The binder covered a mostly helical face of an IrrE N-terminal-like domain-containing protein from a marine sediment metagenome, where aromatic and aliphatic side chains lay among charged ones. All structures and outcomes here were computed, and none was measured.

Target sequence: MKKEKKKPKDKYRRVKDKWIKATEKWLDILWCKEFAVVWYFDNIPDEENGRDGYVPIASVVTKPQYFDAVITADPVQLVTLSDEDIETKACHEIMHIVLSPYAEWGEQAMQTMGKKEVLGYREYESFAHERVASRLTQIVRRLDRNSKDGPCCHKHEPKQKAPPAKKS

Starting binder, an 80-residue minibinder: SKEEAKQILKEQLELIKEALEALDSGKNKGLSKEEAKDLKIFFEHLYFLLELSKKHGNKDFKKFKQIVKVIKFIIRLILK

The two are predicted to dock like this:
């Protein structure tokens, strides 16, 4: 008699699939499809947060010079989110990928600065990482919600109002 | 090529100037004052980094291409 090994059921599979789908959508919309993305589901290490009492639901680590990104999300926290919140959080994490070349350039620029300038830049960097990503997310999510095309649209006709993709 | 990188950098500096003018004039896609202020700070800092890179040469042409995509996407969001 052959015994089949049964695969353990993942009670978070549905929310994990939603999360992957949402982040893949935003990778496409935000022109980041060249990134090789790997998804992990685990709790986020405490050393990544700098806020009192806040535990991040997701994080992203990038190497933009190699077009690599690792997105980690906590499925226990994800399952508590509405579909709207999952979309907003997914957009926010992809926005960190969008901003990652700028963030890396800032690190390189600091190597040419004096100590006084580095302190000033560090203050701006702290502002930029979460504040700018959040602002861009709010703007992009507002524009997306105002669209009449719905979440899935295969009949997209770019108009002359959009920048041509073939120009410099 | 060095010539191509110089042209791309020049185009990016002009795009940033256009974005800053749009943010200052309020002619944008319905940004709040706080949104416009934060984006202005971001573009001013990006302008600073591009000028610094121009001053020290174009060592990372691949990064200029990545940043071009970011700048164009953001400008499309805030302009008409």
């Amino acid at each position: 008699m052959k015994k089949e090994k049964k695969k353990p059921k993942d009670k978070y599979r549905r929310v994990k699939d939603k999360w992957i789908k949402a982040t893949e959508k935003w990778l496409d919309i935000l022109w980041c499809k060249e990134f090789a993305v790997v998804w992990y589901f685990d709790n986020i290490p405490d050393e990544e947060n700098g806020r009192d009492g806040y535990v991040p639901i997701a994080s992203v680590v990038t190497k933009p010079q190699y077009f690599d990104a690792v997105i980690t999300a906590d499925p226990v926290q994800l399952v508590t989110l509405s579909d709207e919140d999952i979309e907003t959080k997914a957009c926010h994490e992809i926005m960190h990928i969008v901003l990652s070349p700028y963030a890396e350039w800032g690190e390189q620029a600091m190597q040419t600065m004096g100590k006084k300038e580095v302190l000033g830049y560090r203050e701006y960097e702290s502002f930029a990482h979460e504040r700018v990503a959040s602002r861009l997310t709010q703007i992009v999510r507002r524009l997306d919600r105002n669209s009449k095309d719905g979440p899935c649209c295969h009949k997209h006709e770019p108009k002359q109002k959009a920048p041509p993709a073939k120009k410099s | 090529s060095k010539e191509e990188a110089k042209q791309i950098l020049k185009e990016q500096l002009e795009l940033i100037k256009e974005a800053l003018e749009a943010l200052d004039s309020g002619k944008n896609k319905g940004l709040s004052k706080e949104e416009a202020k934060d984006l202005k700070i971001f573009f001013e800092h990006l302008y600073f980094l591009l000028e610094l890179s121009k001053k020290h040469g174009n060592k990372d042409f691949k990064k200029f291409k990545q940043i071009v995509k970011v700048i164009k996407f953001i400008i499309r969001l805030i302009l008409k």

Each mutant was built on the best design so far, called the template, and compared with it. Substituted positions always belong to the binder.

The first mutant changed E to N at position 35, in the second helix, where the glutamate lay against target I139 and formed a salt bridge with target R142. The modelled interface deteriorated sharply, and the template stayed. The mutant could not be placed reliably. Asparagine is shorter and uncharged, so losing the pairing with arginine was the likely cause.

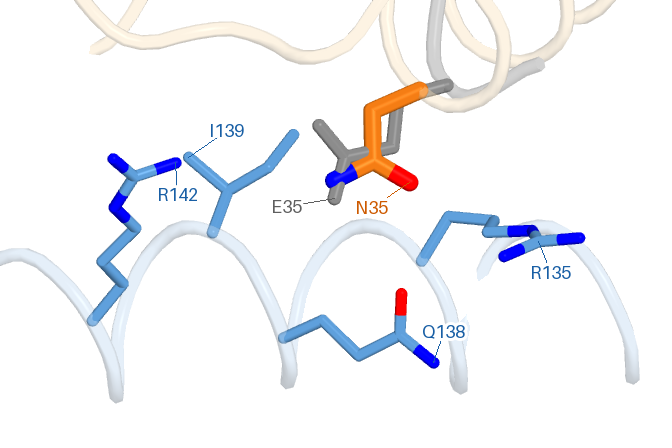
E to N at position 35 near target I139 and R142, with the old side chain gray, the new one orange and the target's residues blue. Throughout, dashed lines are the polar contacts of just the one model drawn; the discussion ignores those that don't recur across predictions.

The second mutant combined E to F at position 35, K to H at 63 and L to W at 77. Besides the glutamate's contacts, these involved the lysine's salt bridge with target E104 and hydrogen bond to Q108, and the leucine's contact with target V140. It came out behind in the prediction and was dropped. Its position on the target was uncertain. Giving up charge pairs may have mattered, though the tryptophan's bulk could also have contributed.

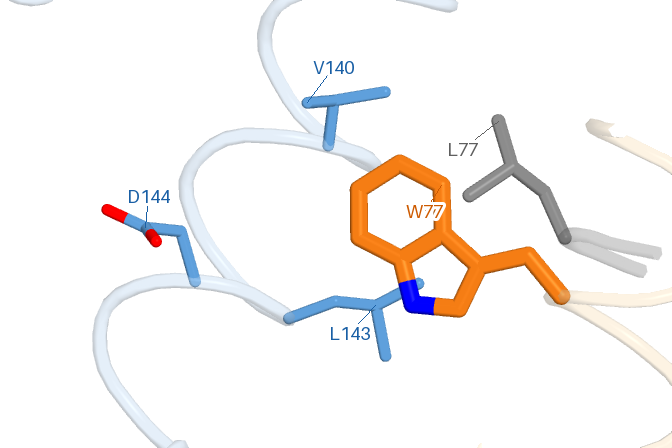
L to W at position 77, overlaid on the template's pose, with target V140, L143 and D144.

Next came E to Q at position 11, I to H at 74 and L to F at 77. The glutamate had no lasting contact, while the other two, in the third helix, rested on target L136 and V140 respectively. The set was expected to hurt and was not kept. No dependable pose emerged; perhaps rings, one of them polar, fitted this aliphatic patch poorly.

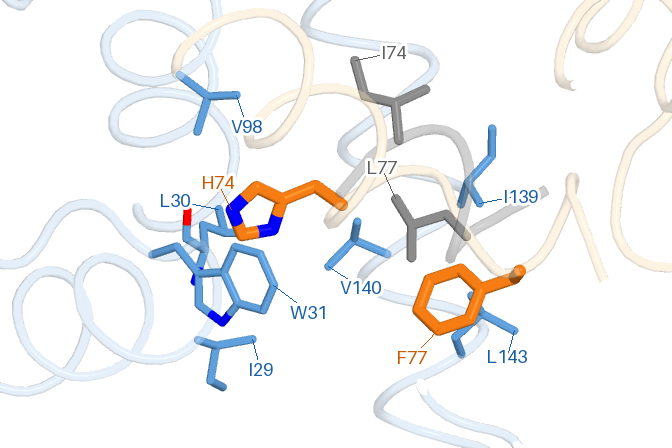
I to H at position 74 and L to F at 77, overlaid on the template's pose, near target L30, V98 and V140.

The fourth mutant carried E to R at position 35, F to L at 42 and F to Y at 64. The glutamate had paired with target R142, binder F42 had sat among target L99, Y102 and V132, and binder F64 had touched target W105. Predicted binding was much weaker, leaving the template unchanged. With no trustworthy pose, repulsion between arginines and poorer filling by leucine were only plausible explanations.

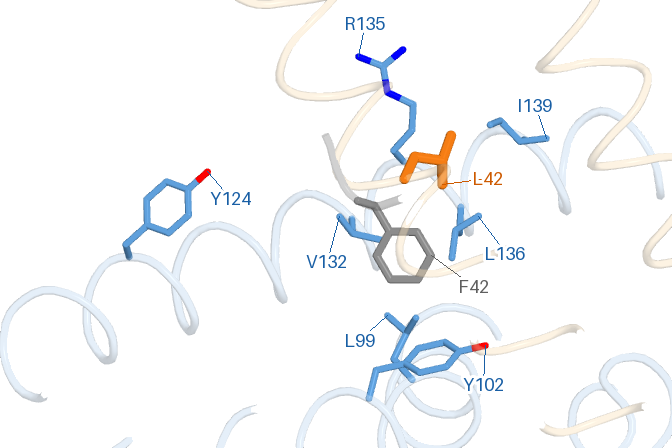
F to L at position 42 among target L99, Y102 and V132.

E to P at position 35 was then joined by D to I at 38. These acids had formed salt bridges, the first with target R142 and the second with target R131 and R135; the aspartate also touched target F127. This mutant fell far behind in the prediction and was discarded. It found no convincing placement, probably because the arginines lost their partners, and proline may also have disturbed the helix.

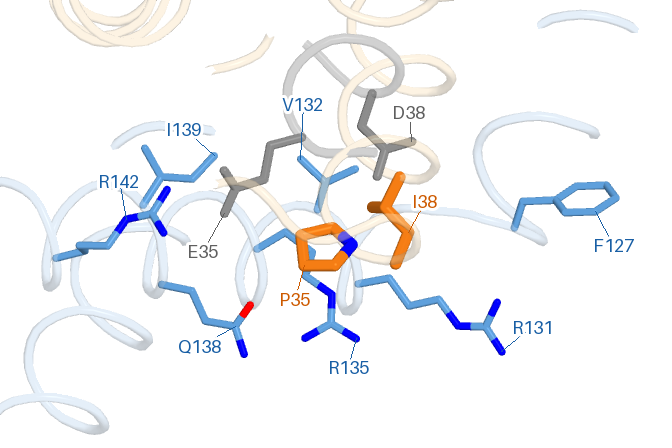
E to P at position 35 and D to I at 38, facing target R131, R135 and R142.

The sixth mutant made E to K at position 44, F to Y at 48 and D to P at 60. The glutamate had no steady partner, the phenylalanine touched target M113, and the aspartate, in a loop, grazed target Q108. The modelled interface improved, and this became the template. The pose shifted: the tyrosine met target Y121 and Y124, the proline met target W105, and the lysine remained free. Binder K55 and H56 gained polar contacts with target E117, while binder K63 lost its salt bridge. The new seating may explain the gain, but no single substitution could be credited.

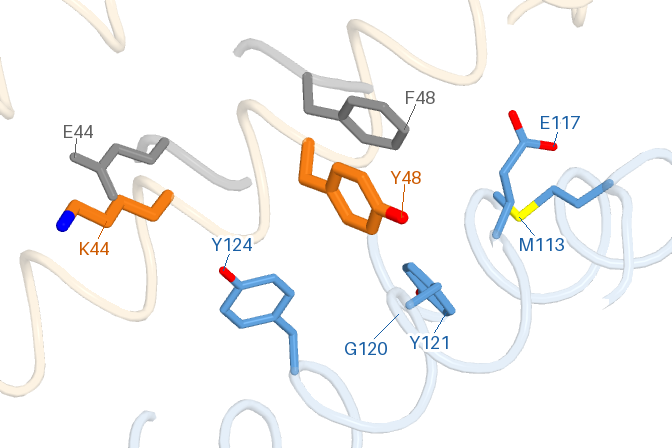
F to Y at position 48 and E to K at 44, with target M113, E117, Y121 and Y124.

A lone substitution followed, E to H at position 34, where the binder's glutamate only brushed target R135. It was predicted to bind more weakly and was set aside. Histidine made equally little contact, and some contacts elsewhere rearranged. Losing negative charge near the arginines could have mattered, but the contacts offered no clear explanation.

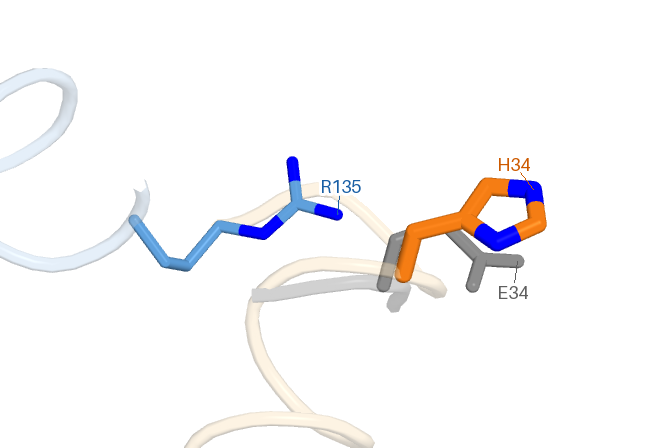
E to H at position 34 beside target R135.

The eighth mutant changed K to L at position 63, in the third helix, where the lysine now lay against target Q65 and F67. It came out ahead in the prediction and replaced the template. Leucine touched target Q65, P101, E104 and W105, and binder F42 regained target Y102. With the lysine's salt bridge already gone, a compact nonpolar side chain probably suited the proline and tryptophan rings better.

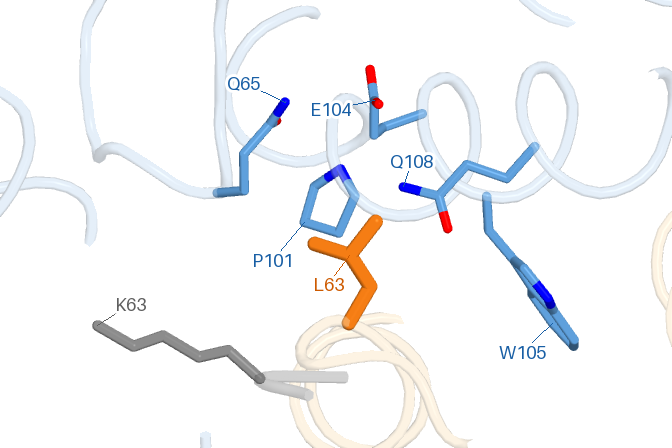
K to L at position 63, with the old binder overlaid on the new pose, near target Q65, P101, E104 and W105.

L to M at position 46 was paired with L to V at 52. These second-helix leucines had touched target Y102 and W105, and target M113, respectively. The pair was expected to help, and both were carried forward. Methionine kept only Y102 and valine kept M113, so the contacts did not explain the gain.

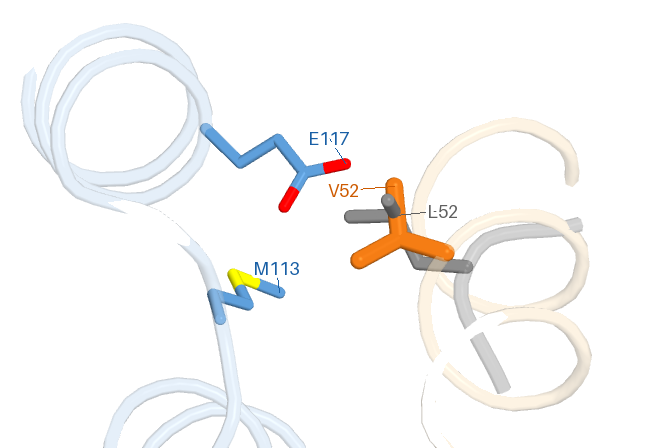
L to V at position 52 with target M113 and E117.

The tenth mutant introduced D to N at position 38, L to I at 39 and L to I at 50. The aspartate had bridged to target R131 and R135, and the leucines had touched target L136 and W105 respectively. The modelled interface deteriorated greatly, so the template stood. Both isoleucines kept those partners, whereas asparagine stayed beside the arginines without salt bridges and lost target F127. The missing charge was the likeliest cause, although it was not tested alone.

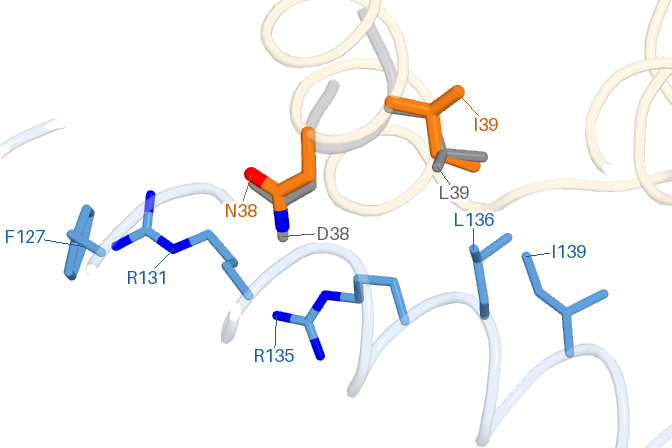
D to N at position 38 and L to I at 39, near target R131, R135 and L136.

Then came N to F at position 58, I to E at 67 and F to L at 73. The asparagine had touched target A109, the isoleucine target P101 and W105, and the phenylalanine target L30, W31, V98 and C152. Predicted binding was about level, and the template was retained. The new phenylalanine added target W105 and Q108, the glutamate hydrogen-bonded to the backbone of target Y102 but left P101, and the leucine lost only C152. Gains and losses may have cancelled.

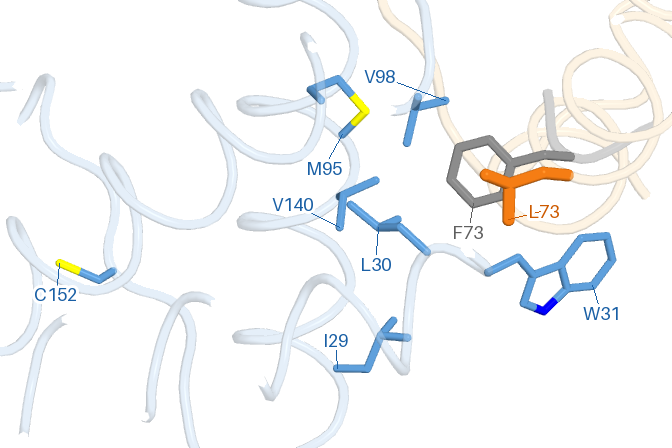
F to L at position 73 among target L30, W31, V98 and C152.

The twelfth mutant combined G to E at position 30, Y to N at 48 and I to D at 67. In this template the glycine and tyrosine only skimmed target R142 and E117 respectively, while the isoleucine rested on target P101 and W105. It was expected to hurt badly and was rejected. No reliable pose was found. Aspartate may have been too short for the hydrogen bond glutamate had made, but either other substitution could have been responsible.

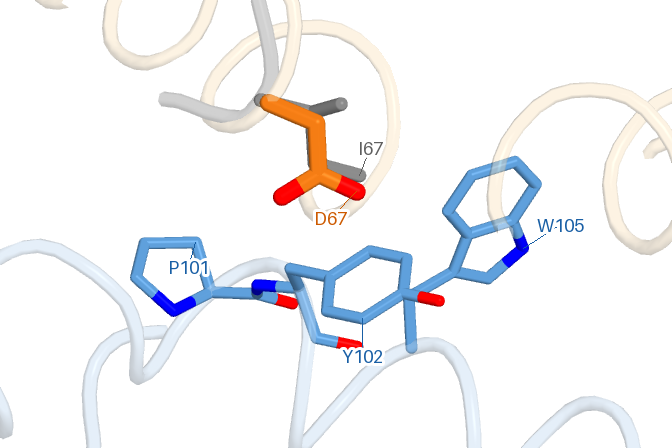
I to D at position 67, overlaid on the template's pose, with target P101, Y102 and W105.

I to F at position 74 came with R to H at 76. The isoleucine had contacted target L136, and the arginine had lightly touched target W31. The prediction put this mutant far behind, and it was not kept. Phenylalanine added target V98 and histidine had no steady partner, while binder F73 lost V98 and binder D38 lost its salt bridge with target R131. The larger ring may have crowded its neighbour and unsettled the binder.

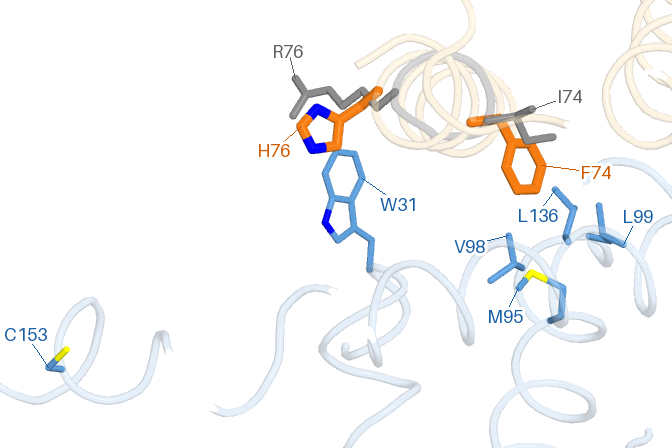
I to F at position 74 and R to H at 76, near target W31, V98 and L136.

The fourteenth mutant made E to A at position 35 and L to Y at 63. The glutamate had held target I139 and R142, and the leucine had touched target P64, Q65, P101, E104 and W105. It was predicted to bind far more weakly, and the template remained. Alanine reached only target R135. Tyrosine gained target F67 and a hydrogen bond to the Q65 backbone but left E104 and W105. Losing the salt bridge at 35 again seemed costly, though the tyrosine may have shared the blame.

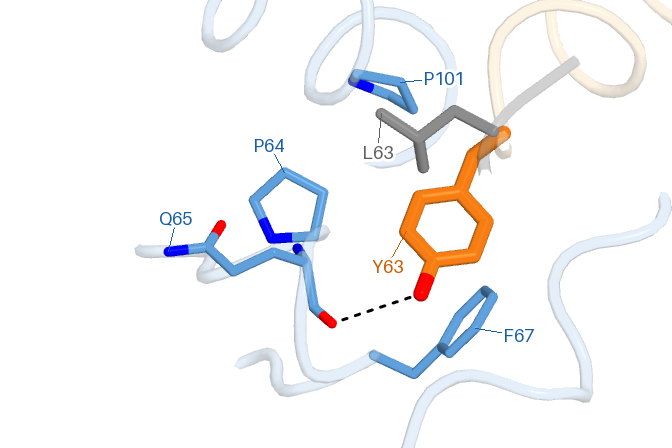
L to Y at position 63, with the old binder overlaid on the new pose, near target P64, Q65, F67 and P101.

Another mutant brought H to G at position 45, K to M at 65 and F to L at 73. The histidine had lain against target Y121 and Y124, the lysine had no regular partner, and the phenylalanine had touched target L30, W31, V98 and C152. The modelled interface improved, making this the template. Glycine scarcely met the tyrosines, methionine stayed free, and leucine again lost only C152. The backbone of binder M46 gained a hydrogen bond to target Y102, and that of binder G30 one to target R142. Removing the histidine may have let the helix settle closer, though its effect was not isolated.

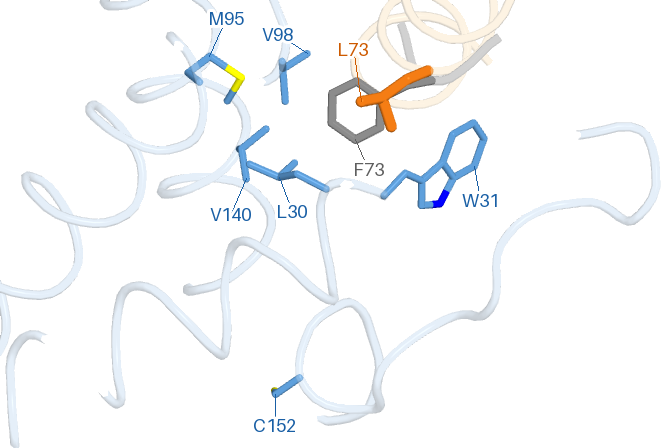
F to L at position 73 with target L30, W31, V98 and C152.

The sixteenth mutant carried K to R at position 44, M to R at 46 and L to I at 49. The lysine had touched target Y124, the methionine target Y102, and the leucine target Y102, W105, G106 and Y121. It came out far behind in the prediction and was dropped. The arginine at 44 barely reached Y124. The one at 46 gained a salt bridge with target E125 and a hydrogen bond to Y121 but lost the backbone bond to Y102. Isoleucine exchanged Y102 and W105 for target A109 and M113. The new polar contacts apparently could not repay burying a charge and disturbing the aromatic packing.

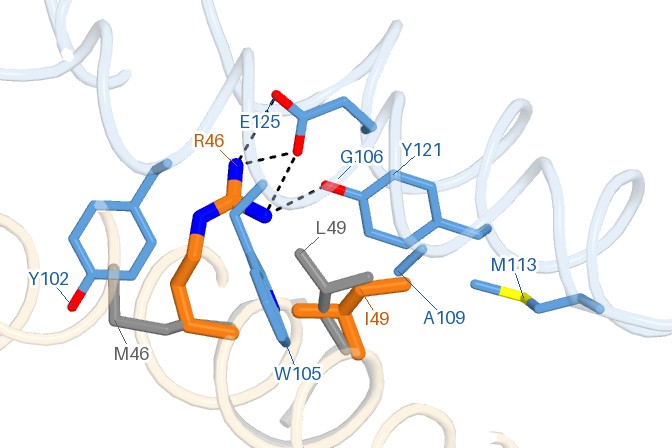
M to R at position 46 and L to I at 49, near target Y102, W105, Y121 and E125.

The best design was the fifteenth mutant, which accumulated the substitutions of the sixth, eighth and ninth as well. It ranked far ahead of the start in the prediction, with a confidently modelled interface.

Final binder: SKEEAKQILKEQLELIKEALEALDSGKNKGLSKEEAKDLKIFFKGMYYLLEVSKKHGNKPFKLFMQIVKVIKLIIRLILK

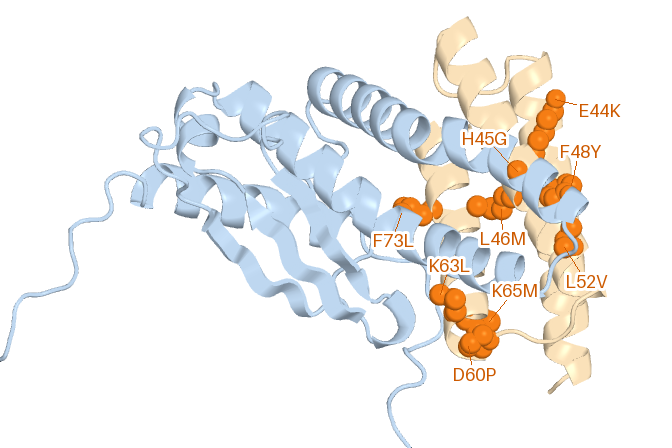
The final complex, with the target pale blue, the binder pale orange and side chains that differ from the start as orange spheres.

Overall, the predictions favored acids at binder positions 35 and 38, facing target R142, R131 and R135. Every mutant that replaced either fell behind, although only position 35 was tested alone. They also favored nonpolar side chains around target P101, Y102 and W105: binder F42, M46, L49, F64, I67 and especially L63, whose predicted benefit was isolated. Binder Y48 lay along target Y121 and Y124, K55 and H56 paired with target E117, and glycine was accommodated at 45. Aliphatic side chains at 73, 74 and 77 covered target L30, W31, V98, L136 and V140.

The predictions argued against removing the binder's acids near the arginines, including E34. Less firmly, since those substitutions came in groups, they disfavored rings at 74 or 77, arginine at 46 and aspartate at 67.